The target is an alanine racemase N-terminal domain-containing protein from Gammaproteobacteria.

Target sequence: MTDIALNESLGYSYAQARERLRSALEDAGRAKDAAKLLAVSKTKPAAMIRQAWQLGQREFGENYLQEALEKQTELADLDGIVWHFIGPLQSNKTRSVAEHFDWVHSVDRLKIAKRLSEQRPTHLAPLNICLQVNVSREESKAGVLPEEVVELAKQVATLPNLHLRGLMAIPAPAEVSTLSASH

Starting nanobody, numbered sequentially along the chain: QVQLQESGGGLVQAGGSLKLSCTASGLTSSIDYMGWFRQIARKKREFVASINLSTGHTNYLDSVKGRFIISRDDAKNTLYLQMNSLKPEDTAVYYCAAIDGLGNNYGRNGYDYWGQGTQVTVSS

Predicted structure:
Amino acid sequence: MTDIALNESLGYSYAQARERLRSALEDAGRAKDAAKLLAVSKTKPAAMIRQAWQLGQREFGENYLQEALEKQTELADLDGIVWHFIGPLQSNKTRSVAEHFDWVHSVDRLKIAKRLSEQRPTHLAPLNICLQVNVSREESKAGVLPEEVVELAKQVATLPNLHLRGLMAIPAPAEVSTLSASH
Amino acid sequence: QVQLQESGGGLVQAGGSLKLSCTASGLTSSIDYMGWFRQIARKKREFVASINLSTGHTNYLDSVKGRFIISRDDAKNTLYLQMNSLKPEDTAVYYCAAIDGLGNNYGRNGYDYWGQGTQVTVSS
């Protein structure tokens, strides 16, 4: 796909996403700024992020640490990017995430939160944290069980250099939504 | 709209002290963090100190640790920076900043609200 053709396709898709968000907020009776669009940019080249930035997008979500760090370097000339880490976070990667991201959505245990707290540079704003909840209750899925989330939140809320903002969850697969009358 | 107003800056000799104040007004929600930044001549704005208003936890720039003390008076919605043993290197415009608990993280450096700044000049 040429740069011209990519730019035209991205512009259309971005406008559609913005319109869907605007319409949903209006239908729900919510303020225009009650929600924000997070552009998930995993596996996308820095050139696409730059094009989205030129269209006004500032919030970008990345799943893979090394890919994200390389793109951050390539995009260092752009102002106002808010980097979200949304992928699985292992203990050996917490320092890089604490140093280079603004949000982490995938905190699901106290050990990770403590490492992020200790490793967040004091000259940066507190790292924004969402707790990931395993709403499906599947053992193979990431996230803390719903009944455990309040205690984790209380513990995380006391940690320095973090700002607990809320929860993150990945919905159950579509077969859950096909529940019919068992009758 | 939240507004932050700094005061207490001025000219002081090296070794002297100043106490900066920052009064918040227009609050419609809780402020979770507040901090002080400074800007020395055409350089980037530098972190000086912060406080978590829920836990009381504080952070300081290493070069001011032990000389500067951040504190607050919740009844007056006022943040303070006591600056002791001042050095010529502390000369800067000092800014107050705040993070809204319900904010959208639109602010620069991750702080939602900023004051206008107050000049501190330390003569040798």

All structures and effects on binding described here are computed estimates that have not been tested by experiment.

With D32E in the first trial, the binder is predicted to bind the target far less tightly. Asp32, in CDR1, rests against target His163 and hydrogen bonds to it. Glutamate keeps the charge and adds just one methylene, yet the variant finds no reliable placement on the target. The extra reach may spoil a closely spaced contact.

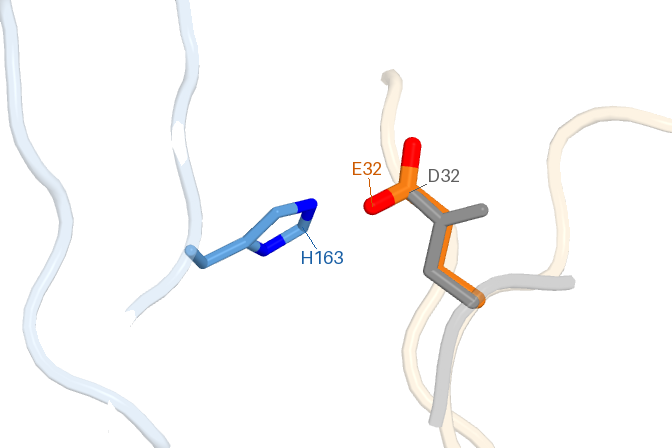
D32E beside target His163, with the old side chain in gray, the new one in orange and target residues in blue. The close-ups each come from a single predicted structure, whose polar contacts are dashed; the description keeps to bonds found in a majority of the models.

The binder is next altered by N59Y, and its modeled grip is greatly loosened. Asn59, in CDR2, lies against target Thr122 and hydrogen bonds to target Asn161, both in loops. With tyrosine there, no dependable complex emerges, perhaps because the large ring cannot fit where the small amide does.

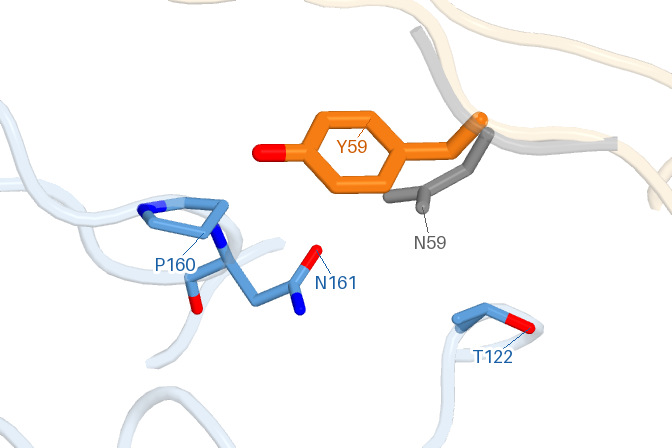
N59Y, laid onto the earlier design's pose, near target Thr122, Pro160 and Asn161.

It is through N52K+L102W that the binder is then modified, and its predicted affinity rises. Neither Asn52 in CDR2 nor Leu102 in CDR3 has a lasting contact with the target. Lys52 reaches a target helix, lying against Thr158 and hydrogen bonding to the backbone of Ala157, while Trp102 only grazes target Arg165. Binder Tyr33 and Thr55 gain contacts, and Asp32 lets go of target His163. Lysine's amine suits exposed backbone carbonyls, but the two swaps arrive together and share the credit. This variant becomes the incumbent, the design that new swaps are made on and compared with.

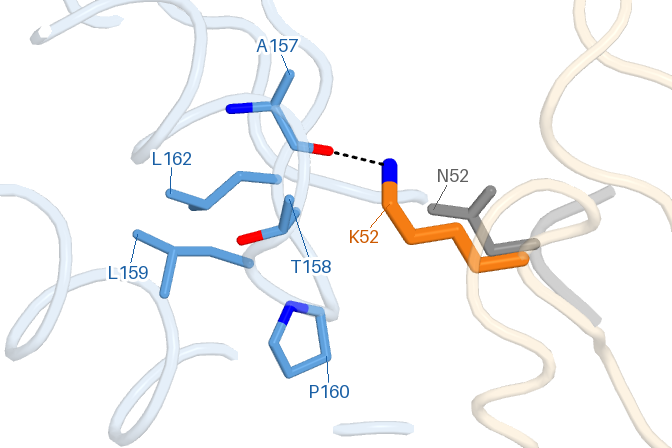
N52K beside target Ala157, Thr158, Leu159, Pro160 and Leu162.

Following N104I, computed affinity stays about level with the incumbent's. In CDR3, Asn104 touches target Lys36 and bonds to it through the binder's backbone. Ile104 gives up that bond but lies against both Ala35 and Lys36 on this target strand. Added nonpolar contact may offset the loss, and the incumbent keeps Asn104.

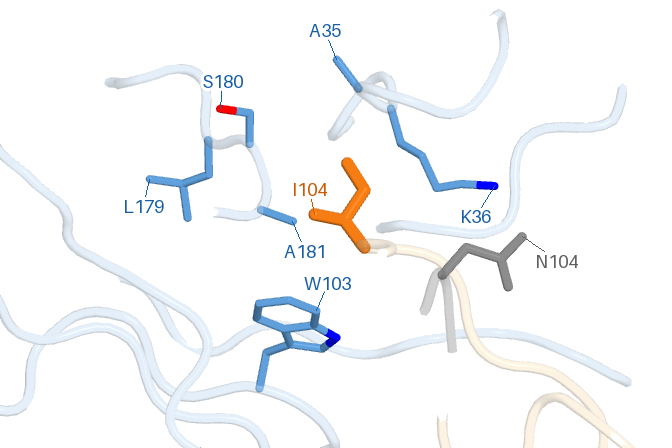
N104I among target Ala35, Lys36, Trp103, Leu179, Ser180 and Ala181.

Against the target, the Y106W+N109D variant is predicted to perform worse than the incumbent. In CDR3, Tyr106 leans on target Arg58, whereas Trp106 meets target Lys36, Glu59 and Trp103 and makes backbone hydrogen bonds to target Trp103 and Asn128. Binder position 109 only brushes target Ala125 with either residue, and binder Arg108 gains a salt bridge to target Asp102. These new contacts do not explain the decline, and both swaps are dropped.

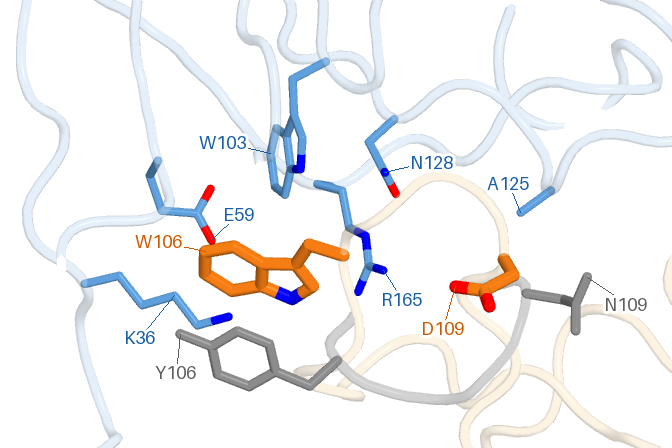
Y106W+N109D, with the old binder laid onto the new pose, near target Lys36, Glu59, Trp103, Ala125, Asn128 and Arg165.

What N59K produces is weaker predicted binding. Lys59 preserves asparagine's contact with target Thr122 and its hydrogen bond to Asn161, and adds bonds to the target backbone at Thr122 and Leu124. Extra hydrogen bonds are evidently no guarantee of improvement. Confining a long, charged side chain may cost more than they return, so Asn59 stays.

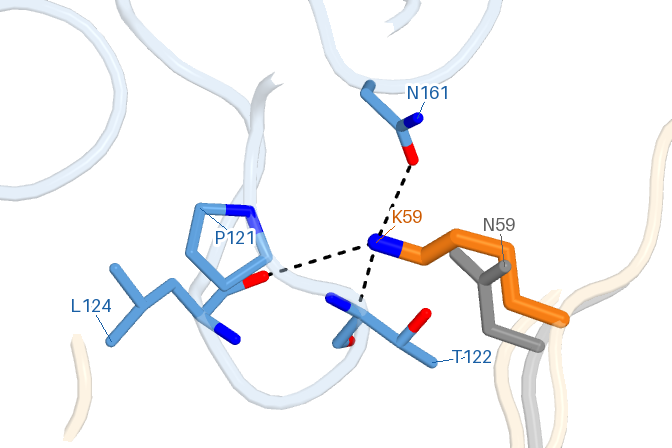
N59K beside target Pro121, Thr122, Leu124 and Asn161.

With Y33L, the binder is expected to bind far less tightly. Tyr33, in CDR1, sits against target Pro126 and Leu162 and hydrogen bonds to the backbone of Asn161 and Leu162. The leucine variant has no convincing bound arrangement. Leucine is hydrophobic, but it lacks the flat face that an aromatic ring can lay against a proline.

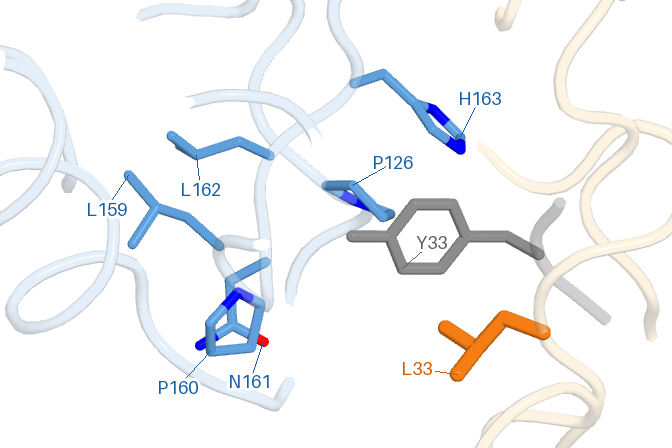
Y33L near target Pro126 and the stretch from Leu159 to His163.

The same position is altered by Y33P, and the modeled grip is sharply loosened. Again the binder fails to settle into a credible pose. Proline probably cannot span the gap between target Pro126 and Leu162, and it also constrains the CDR1 backbone. The incumbent retains Tyr33.

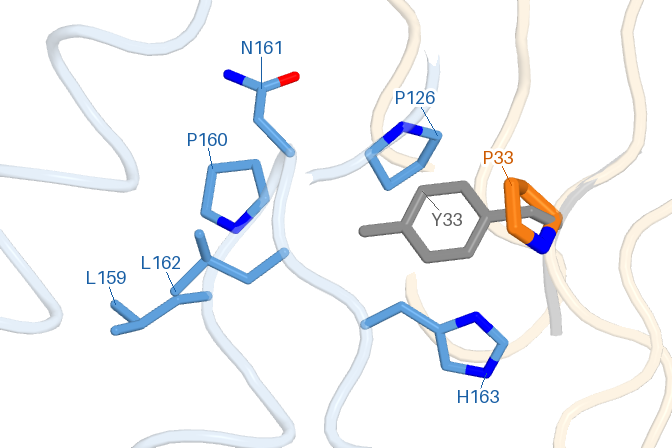
Y33P near target Pro126 and the stretch from Leu159 to His163.

When the binder is modified through Y33F, its predicted affinity rises. Removing the hydroxyl ends tyrosine's bonds to the target backbone, and Phe33 lies against target Pro126 and His163. Binder Lys52 leaves target Thr158 and gains hydrogen bonds to the backbone of Leu159 and Leu162. A plausible reading is that the ring is what matters, and that the hydroxyl occupied a site better served by lysine's amine. Phe33 joins the incumbent.

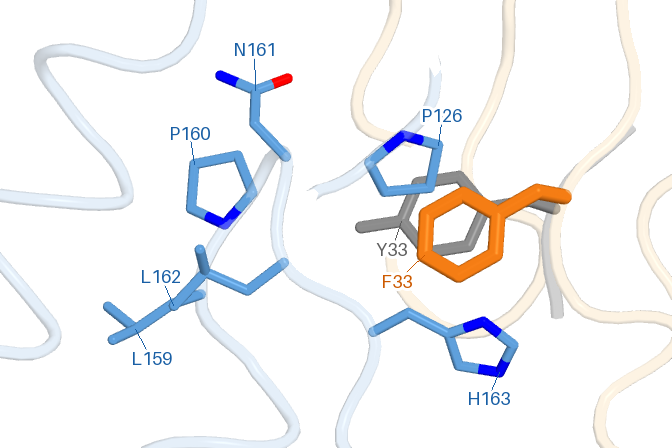
Y33F near target Pro126 and the stretch from Leu159 to His163.

Computed affinity following K52W decreases steeply relative to the incumbent. Lys52 bonds to the target backbone at Ala157, Leu159 and Leu162, while Trp52 makes none of these bonds and rests on target Pro126. The binder shifts, and its Phe33, His57 and Asn59 lose their contacts with target His163, Pro160 and Asn161, respectively. A bulky indole seems unable to replace a slender chain that donates several hydrogen bonds from its tip.

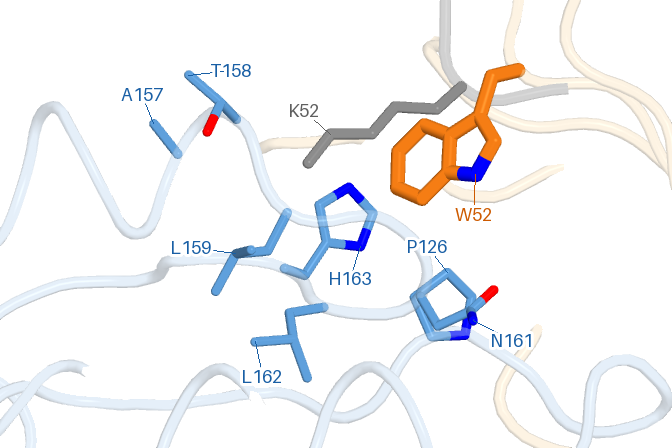
K52W with target Pro126, Ala157, Thr158, Leu159, Asn161, Leu162 and His163.

In prediction, the N59L+N105K variant performs far worse than the incumbent. Leu59 still touches target Thr122 but cannot hydrogen bond to Asn161. In CDR3, Asn105 contacts target Val82 and bonds to Asn128, whereas Lys105 only skims target Val82 and Asp102. The binder moves, and more CDR3 contacts fall away. Each swap removes a hydrogen-bonding amide, so either or both could be responsible.

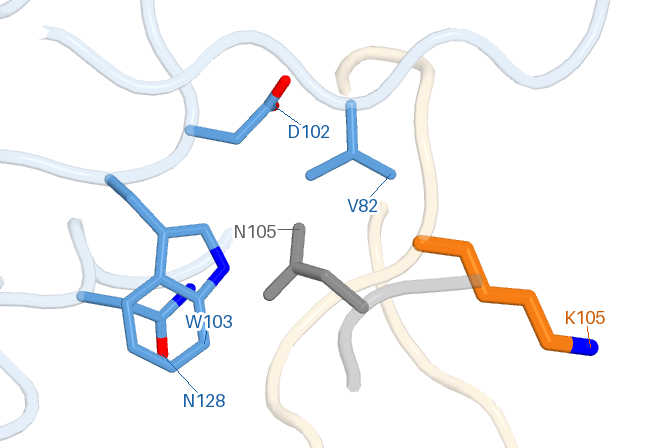
N105K near target Val82, Asp102, Trp103 and Asn128.

What F33W yields is much weaker modeled binding. Trp33 keeps phenylalanine's contact with target Pro126 but loses His163, and binder Lys52 loses its bonds to target Leu159 and Leu162. Being aromatic is apparently not enough, since the larger ring may crowd the lysine out of its site. Phe33 remains.

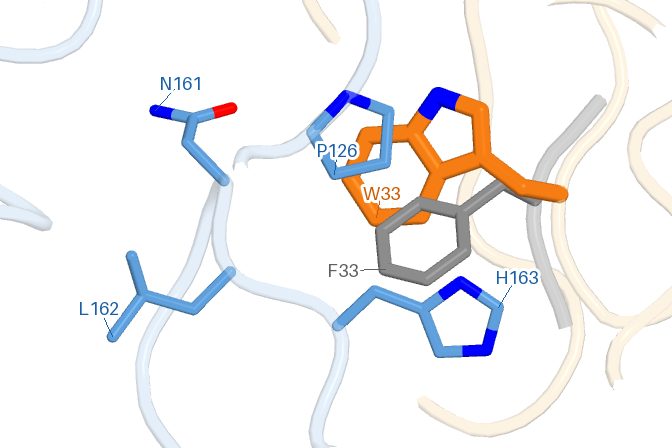
F33W beside target Pro126, Asn161, Leu162 and His163.

With N59D+I99V, the binder is predicted to bind less tightly. Asp59 stays against target Thr122 but loses the bond to Asn161, possibly because a carboxylate cannot donate a hydrogen bond as the amide can. In CDR3, the shorter Val99 touches target Ala125 in place of Ile99's partner, Pro126. Binder Asn104 and Asn109 gain hydrogen bonds, while Phe33 loses target His163. The effects of the two swaps cannot be separated, and neither is kept.

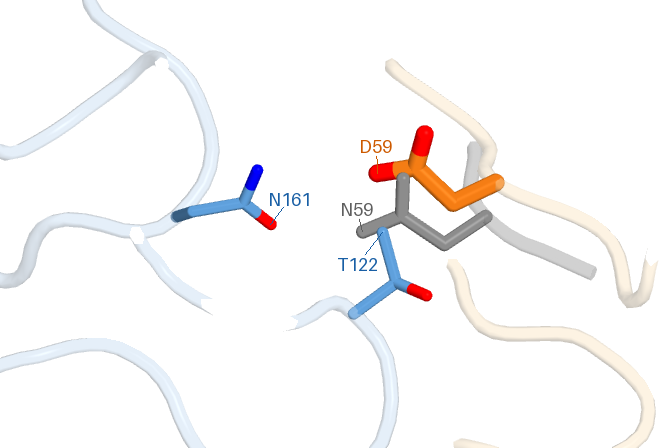
N59D beside target Thr122 and Asn161.

The binder is altered by F33Y+G103D, and its computed grip is loosened. Tyr33 recovers its bonds to the target backbone at Asn161 and Leu162, while Lys52 loses its own to Leu159 and Leu162, again suggesting competition. In CDR3, Gly103 has a backbone bond to target Arg165. Asp103 lacks it and brings a negative charge close to target Asp33. That repulsion may hurt, but restoring tyrosine already undoes an earlier gain and could alone account for the result.

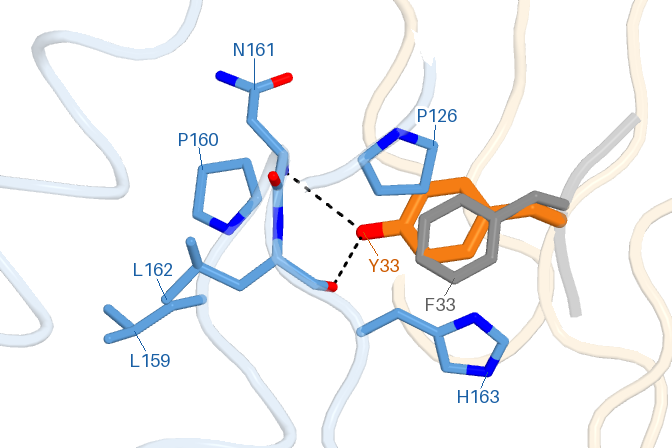
F33Y near target Pro126 and the stretch from Leu159 to His163.

It is through W102H that the binder is next modified, and its predicted affinity holds roughly steady. In the incumbent, Trp102 rests on target Ala181, whereas His102 only brushes target Arg165. The large ring seems to contribute little in this arrangement of CDR3. With no clear gain, the incumbent keeps tryptophan.

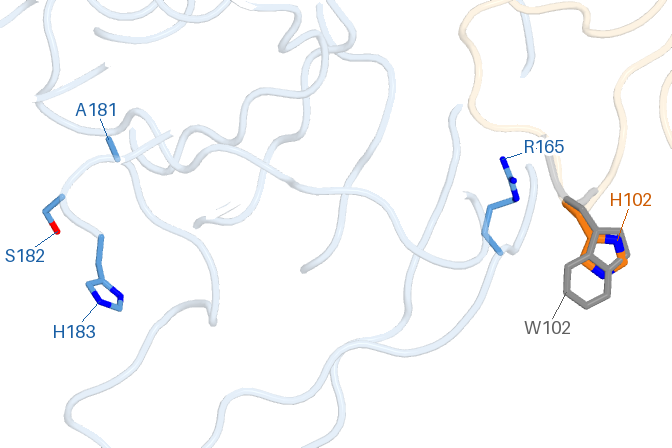
W102H near target Arg165, Ala181, Ser182 and His183.

Following I99F, modeled affinity increases over the incumbent's. Ile99 touches only target Pro126, while Phe99 spreads across Ala125, Pro126, Asn128 and His163, suggesting that its ring fills space isoleucine leaves empty. Binder Phe33 adds contacts with target Asn161 and Leu162, and binder Ser30 gains a backbone bond to target His163. Although binder Gly101 and Gly103 lose their bonds to target Arg165, and Asn104 leaves target Lys36, the balance is favorable and Phe99 is carried forward.

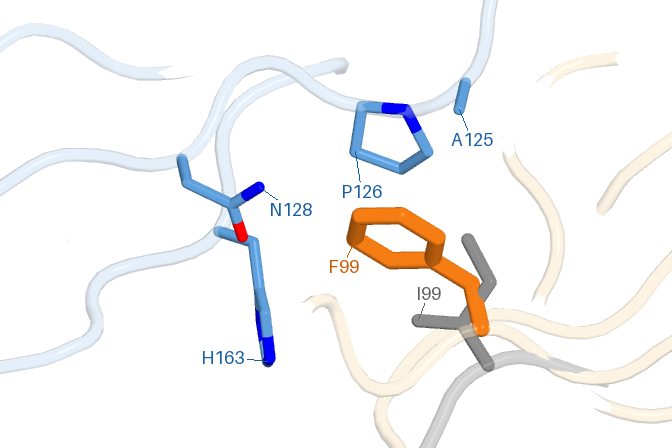
I99F against target Ala125, Pro126, Asn128 and His163.

The F99I+W102G variant is expected to perform worse than the incumbent. Ile99 falls back to touching target Pro126 alone. With Phe99 present, Trp102 is well engaged, lying against target Ala35, Lys36, Trp103, Ser180 and Ala181 and bonding to target Asp33 and Lys36. Gly102 merely grazes target Arg165, and the pose shifts. Because reverting position 99 already forfeits a gain, the separate cost of losing tryptophan is unknown.

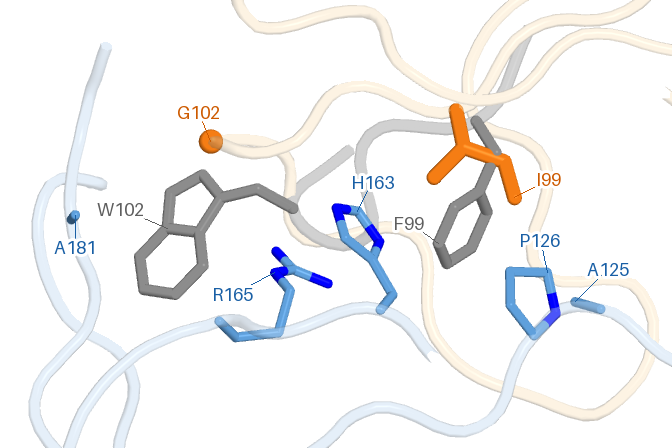
F99I+W102G, with the old binder laid onto the new pose, near target Ala125, Pro126, His163, Arg165 and Ala181.

What F99N produces is far weaker predicted binding. Of phenylalanine's partners on the target, Asn99 keeps only Pro126. Binder Asp100 loses its salt bridge to target Arg165, and binder Tyr111 comes away from target Pro126. A small polar amide seems a poor match for a site that favors a broad nonpolar ring, and Phe99 stays.

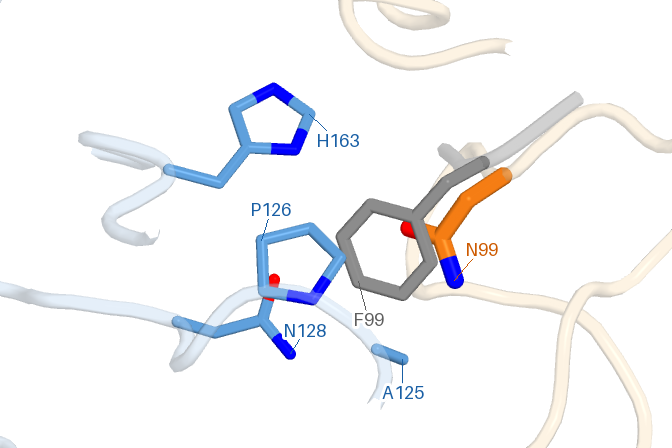
F99N beside target Ala125, Pro126, Asn128 and His163.

The best design overall carries Y33F+N52K+I99F+L102W. It is predicted to bind far better than the starting nanobody, with a confidently modeled interface.

Final sequence: QVQLQESGGGLVQAGGSLKLSCTASGLTSSIDFMGWFRQIARKKREFVASIKLSTGHTNYLDSVKGRFIISRDDAKNTLYLQMNSLKPEDTAVYYCAAFDGWGNNYGRNGYDYWGQGTQVTVSS

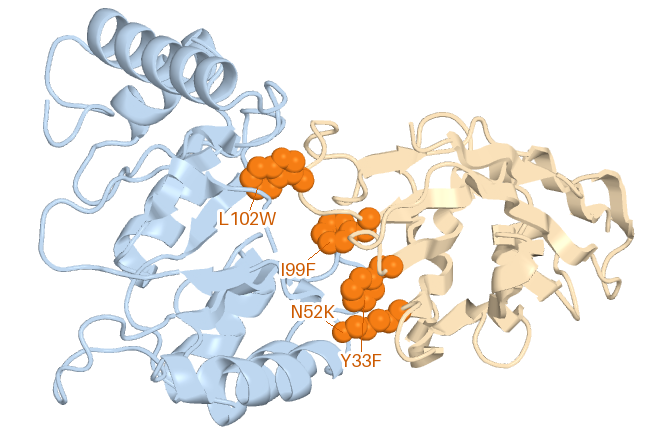
The whole final complex, with the target in pale blue, the binder in pale orange and the side chains that differ from the start as orange spheres.

The predictions favor a binder that covers target Pro126 and His163 with two phenylalanines, at positions 33 and 99. At 33, tyrosine is workable but less favorable, and leucine, proline and tryptophan are strongly disfavored. At 99, phenylalanine outdoes isoleucine and, by a wide margin, asparagine. Position 52 suits a long, slim hydrogen bond donor, with lysine reaching the target backbone at Ala157, Leu159 and Leu162. Position 59 favors a small neutral amide between target Thr122 and Asn161. No variant replacing that asparagine fares as well, though leucine and aspartate appear only alongside other swaps.

Around this core, binder Asp100 pairs with target Arg165, and Trp102 occupies the patch around target Lys36 and Ala181, although its individual value in the final design is unproven. Position 104 tolerates isoleucine in the design where it is tried. The models argue against lengthening Asp32 in the starting pose, putting a bulky ring at 52 or 59, and crowding Lys52 from position 33. More tentatively, they discourage placing a negative charge near target Asp33.